Side-chain replacements in a minibinder against thioredoxin

The target is thioredoxin from Mycoplasmatota: MPIFDIHSTEDINNKILTSPNVVIVFHQPNCGACILYENTIDEVNKKFDNQNLVIIRMNVRENPNFARENLVQGTPTSLFYKNGKQVRRFEGYVTTEVLEGHLKNSKLIS

The starting minibinder, which is the first baseline: DEAEELLERLNRLLRRIASEHPLSAESARYFELYYPFPEEESPREMFLRNYAFTKRYAERVGSERALRELDEIMERFLQ

The predicted pose of the binder on its target:
């Protein structure tokens, strides 16, 4: 499944409501930590492609209101949704292994 | 403008060295890994922050090629 670059509030909400496992990664231009996190996100998406995991990259410059409504105060910020409900939130870059652990603990992957 | 162009060069450089030299979890501890939204940050301040981040990365992974490129970018910034 491809990683989605989606910034429309309506389109993001539709993904949250129609997909069992959704990760939203808030990012911005000129963010070194965001650049590093791209690798983590790519590795996880590739490794768990067969588990119905939807990853959305949300550039906060494209829709600042959506970031504000979700209380995002910096980047990168990751939100996990399972069956339309937010189940985890954390700030900052993490390695592939740490992200996998978060996903497993939140039951977004097995 | 010139600050925006130099920021793009920094971003391309960081993407390249991060791809060539991924950090271990232990090494990642030595970096600021979350960027709060600053209320006011000029293009000059943004360049200096990104330059410092990219230089620390290049030093941590031992990329002398990246360090030379960073010197060139900084020389242009100071003109």
């Amino acid at each position: 499944m491809p990683i989605f670059d989606i910034h429309s509030t309506e389109d993001i909400n539709n993904k949250i409501l129609t997909s069992p496992n959704v990760v939203i990664v808030f990012h911005q231009p000129n963010c070194g930590a965001c650049i590093l996190y791209e690798n983590t996100i790519d590795e996880v998406n590739k490794k768990f492609d067969n588990q119905n995991l939807v990853i959305i990259r949300m550039n906060v410059r494209e829709n600042p209101n959506f970031a504000r409504e979700n209380l995002v105060q910096g980047t990168p910020t990751s939100l996990f949704y399972k069956n339309g409900k937010q189940v985890r939130r954390f700030e900052g870059y993490v390695t592939t292994e740490v992200l996998e652990g978060h996903l497993k603990n939140s039951k977004l992957i097995s | 403008d010139e600050a925006e162009e130099l920021l793009e060069r920094l971003n391309r450089l960081l993407r390249r060295i991060a791809s060539e030299h991924p950090l271990s979890a232990e090494s990642a501890r030595y970096f600021e890994l979350y960027y709060p939204f600053p209320e006011e940050e000029s293009p000059r301040e943004m360049f200096l922050r990104n330059y410092a981040f990219t230089k620390r990365y290049a030093e941590r992974v031992g990329s002398e090629r990246a360090l030379r490129e960073l010197d060139e970018i900084m020389e242009r910034f100071l003109q």

Every structure and every effect on binding described here comes from computation rather than from experiment.

The first mutant carries A25V in the binder's second helix, where alanine only grazes target T95. Predicted binding is essentially unchanged. Valine rests against target T95 and V98, but the added contact seems to be worth little, and A25 stays.

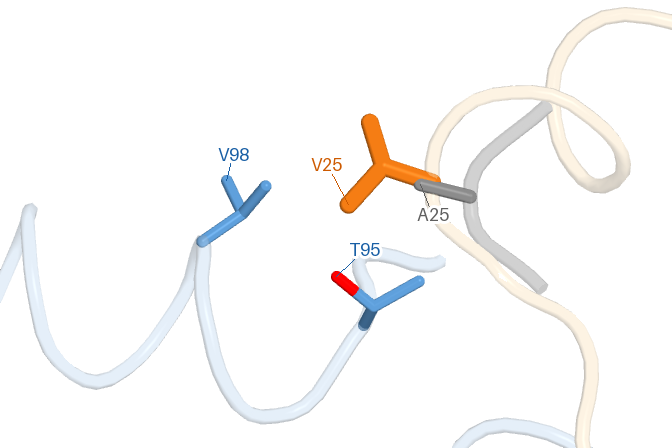
A25V beside target T95 and V98, with the old side chain in gray, the new one in orange and target residues in blue. Here and below, any dashes link polar atoms that lie close in one sampled model; some don't hold up in repeat predictions, and the text doesn't count them.

F53S replaces a ring in the binder's third helix that lies against target G32 and L36. This mutant is predicted to bind far worse. Serine makes no lasting contact with the target, and binder F37 loses touch with target Q28. A small polar group probably cannot cover this nonpolar patch.

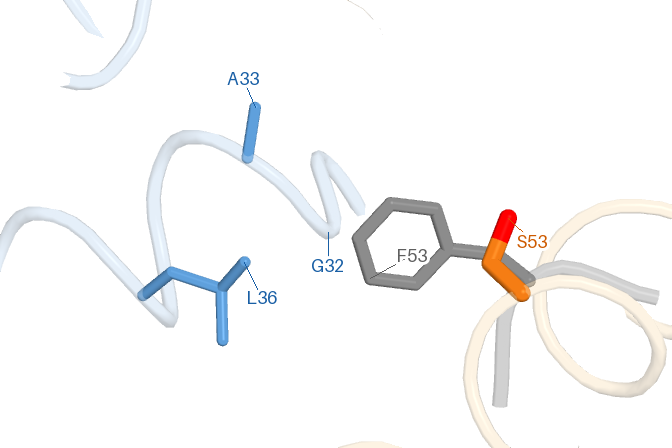
F53S with target G32, A33 and L36.

F53A puts a methyl group in place of the same ring over target G32 and L36. It is expected to reduce affinity sharply. The modelled complex is too uncertain for its contacts to be read. Together, serine and alanine suggest that the position needs bulk, and F53 is retained.

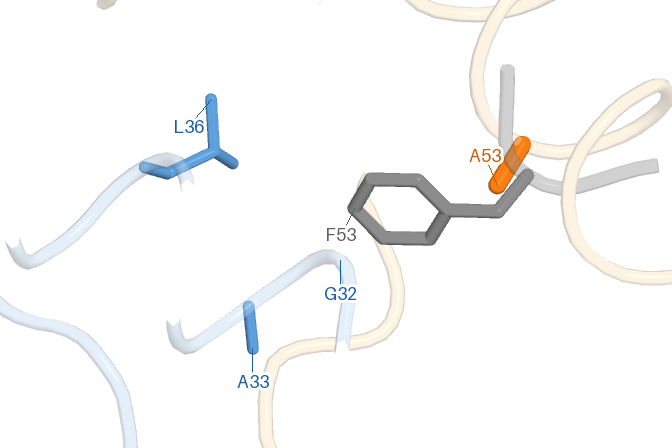
F53A with target G32, A33 and L36.

In the binder's first helix, N11Q lengthens a side chain that hydrogen-bonds to target N30 and touches I35. Expected affinity stays about level. Glutamine preserves both interactions, so either amide appears to serve. The backbone of binder A18 also gains a hydrogen bond to target N39, without evident benefit. The baseline keeps N11.

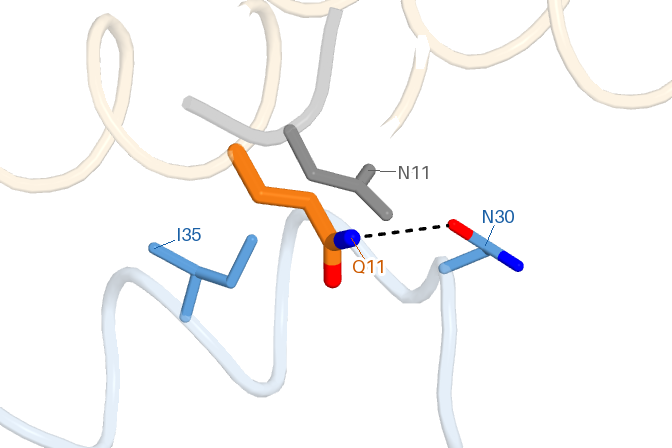
N11Q with target N30 and I35.

Next in that helix, R12E reverses the charge of a residue with no persistent target contact. The mutant is predicted to bind about as well as the baseline. Glutamate does not engage the target either, which likely explains the indifference, and the replacement is not adopted.

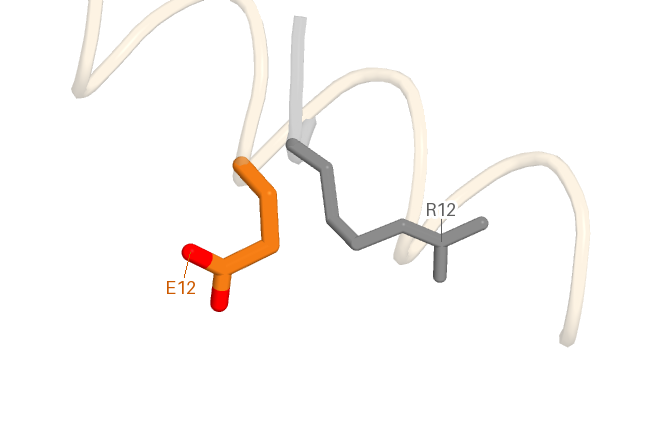
R12E, with no target residue near enough to be drawn.

R15F exchanges a first-helix arginine that leans on target I35 and forms a salt bridge with E38. The replacement is expected to reduce affinity. Phenylalanine touches target I35, E38 and N39, with a backbone hydrogen bond to N39, while binder F37 loses target Q28. The new contacts apparently do not make up for the missing charge pair, so R15 remains.

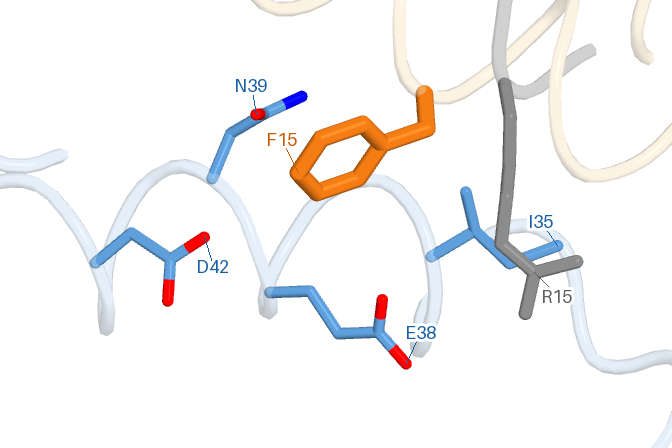
R15F with target I35, E38, N39 and D42.

Y35S lies in the binder's loop, where tyrosine contacts target C31 and shares a backbone hydrogen bond with target T75. There is little change in predicted binding. Serine gives up C31 but keeps the backbone bond, and binder F53 picks up target A33. The main chain may matter more here than the ring. The baseline is unaltered.

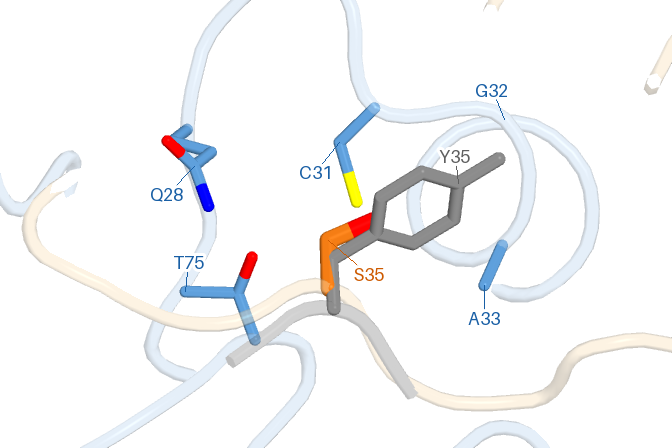
Y35S with target Q28, C31, G32, A33 and T75.

Y57M changes a third-helix residue that rests on target L36. Affinity is expected to be much the same. Methionine only brushes L36, and binder F37 loses target Q28, suggesting that neither contact is decisive. Y57 stays.

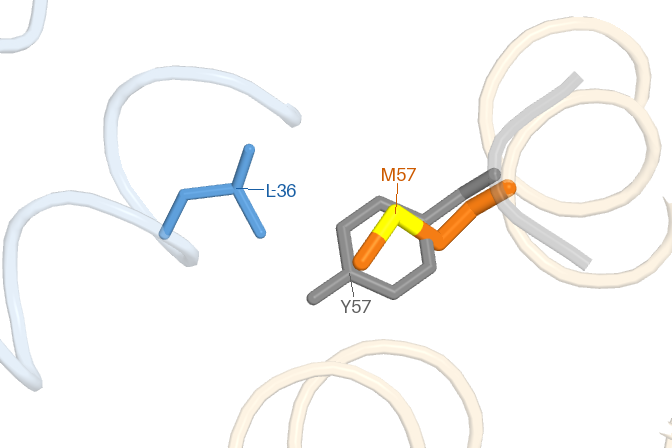
Y57M with target L36.

In the first helix, S19R replaces a serine that scarcely reaches target N39. This mutant is predicted to bind better. Arginine hydrogen-bonds to target N39 and forms a salt bridge with D42, and the backbone of binder A18 bonds to N39 too. That backbone bond also appeared with N11Q to no advantage, so arginine's reach and charge are the likelier cause. S19R enters the baseline.

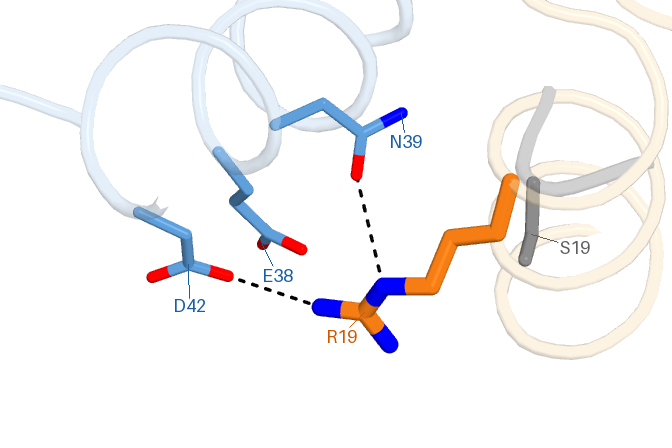
S19R with target E38, N39 and D42.

F37L alters a binder loop residue whose ring nestles among target Q28, V60, V72, Q73, G74 and T75, and whose backbone bonds to that of Q73. The prediction is for worse binding. Leucine keeps the backbone bond and touches V60, Q73 and G74, but loses the rest, and the contacts of binder Y35 shift. The smaller side chain probably underfills this site, and F37 is kept.

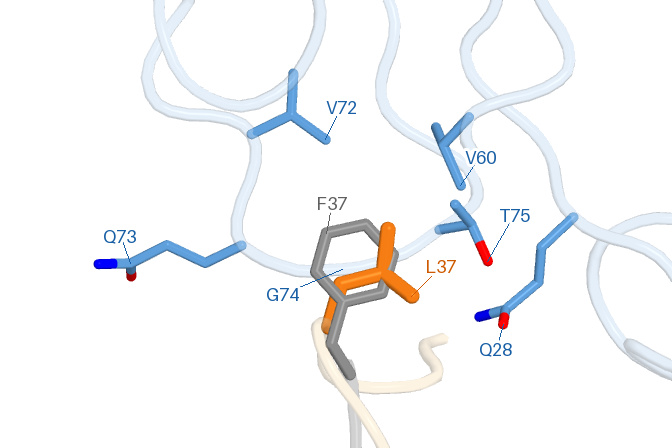
F37L with target Q28, V60, V72, Q73, G74 and T75.

A18S adds a hydroxyl to a first-helix residue that bonds to target N39 through its backbone. It is expected to enhance affinity. Serine hydrogen-bonds to N39 with its side chain, plausibly offering the amide a well-placed partner with little added bulk. The baseline now carries both A18S and S19R.

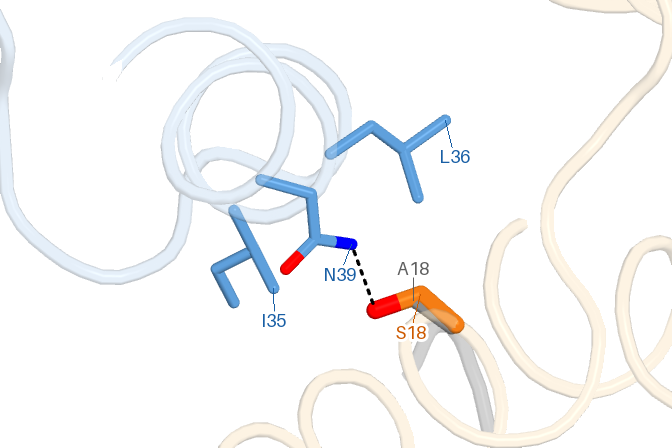
A18S with target I35, L36 and N39.

R15G removes the binder side chain that lies along target I35 and pairs with E38. The mutant is predicted to bind worse than the baseline. Glycine makes only glancing contact with I35 and cannot form the salt bridge. Its flexibility may also unsettle the helix, and it is set aside.

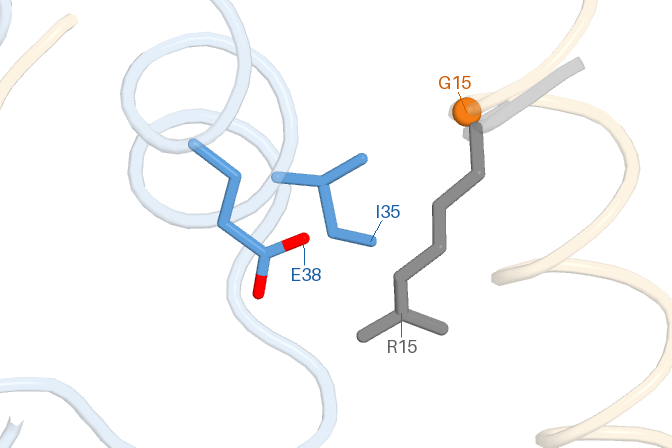
R15G with target I35 and E38.

R15I puts a branched hydrocarbon in place of that arginine, again beside target I35 and E38. Expected affinity falls. Isoleucine keeps the I35 contact but offers nothing to E38. Phenylalanine, glycine and isoleucine differ widely in shape yet all lack the salt bridge, which points to charge as the reason to retain R15.

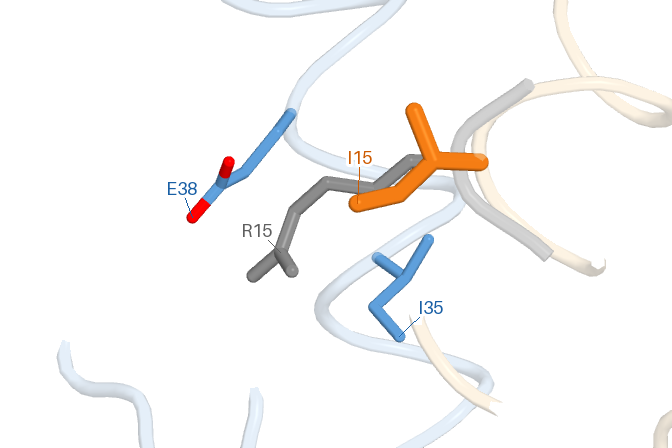
R15I with target I35 and E38.

L14Y enlarges a first-helix residue seated against target G32, I35 and L36. A large drop in affinity is predicted. Tyrosine still meets G32 and I35, but both it and binder F53 lose contact with target L36. The long, polar-tipped ring probably disrupts a close nonpolar fit, so L14 stays.

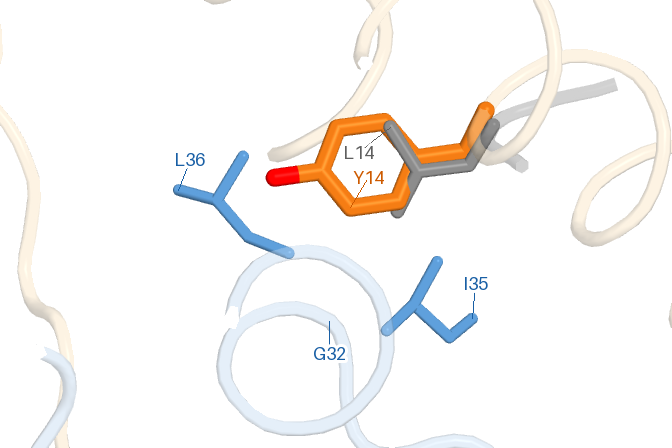
L14Y with target G32, I35 and L36.

Y34P replaces a binder loop tyrosine that touches target G74, T75, E91 and G92 and hydrogen-bonds to the G74 backbone. This mutant is predicted to bind better. Proline retains only the contacts with G74 and G92. Binder L33 loses its backbone bond and contact with target Y93, and binder F37 no longer lies against target Q73. Meanwhile, binder A28 and F31 in the second helix settle against target Y93, with F31 also reaching target L36. Proline may stiffen the loop in a shape that favors this new nonpolar packing. Y34P joins the baseline.

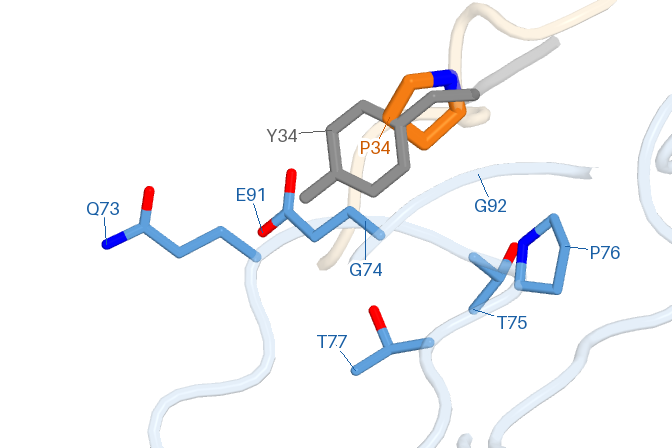
Y34P with target G74, T75, E91, G92 and their neighbors.

L14F tries a ring without a hydroxyl in place of the binder leucine against target G32, I35 and L36. It is expected to reduce affinity. Phenylalanine keeps those contacts, and binder R19 regains a salt bridge with target D42, but binder F31 loses target Y93. The contacts alone do not clearly explain the result. Since both rings disturb a neighbor, crowding is plausible, and L14 remains.

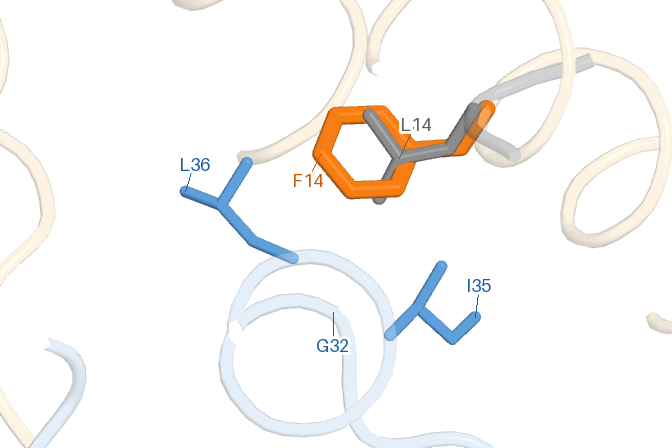
L14F with target G32, I35 and L36.

S18D places a carboxylate where the binder's serine hydrogen-bonds to target N39. Binding is predicted to be worse. Aspartate loses that bond and sits against target L36, a nonpolar neighbor that likely suits its charge poorly. S18 is kept.

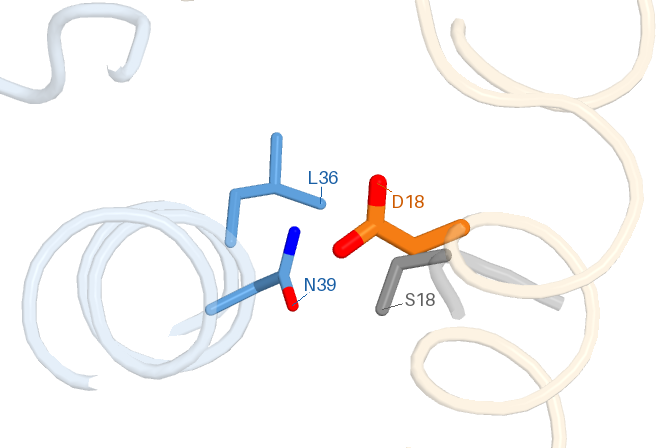
S18D with target L36 and N39.

The best design overall combines S19R, A18S and Y34P and is predicted to bind far better than the starting minibinder, with a confidently modelled interface.

Its sequence: DEAEELLERLNRLLRRISREHPLSAESARYFELPYPFPEEESPREMFLRNYAFTKRYAERVGSERALRELDEIMERFLQ

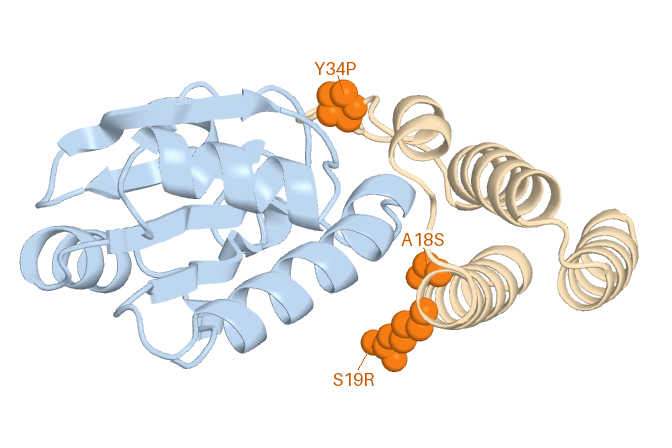
The final complex, with the target in pale blue, the binder in pale orange and the side chains that differ from the start as orange spheres.

The predictions favor close nonpolar coverage of target G32, I35 and L36. Binder position 53 wants a large side chain such as phenylalanine, while position 14 prefers leucine to either aromatic ring tried. Beside this patch, they favor arginine at binder 15 for target E38 and a small, neutral hydrogen-bonding residue at binder 18 for target N39. Arginine is also favored at binder 19, although its contacts with target N39 and D42 are absent from the final model, making that explanation less secure.

In the binder's loop, the predictions favor backbone bonds from positions 35 and 37 to target T75 and Q73, and phenylalanine at 37, which ends up among target V60, R61, P64, A67 and V72. Proline is preferred at binder 34, where it accompanies second-helix packing against target Y93. Binder positions 11, 12, 25, 35 and 57 each tolerate the replacement tried. The changes to avoid, by these predictions, are shrinking binder F53 or F37, putting a ring at 14, removing the positive charge at 15 and placing aspartate at 18.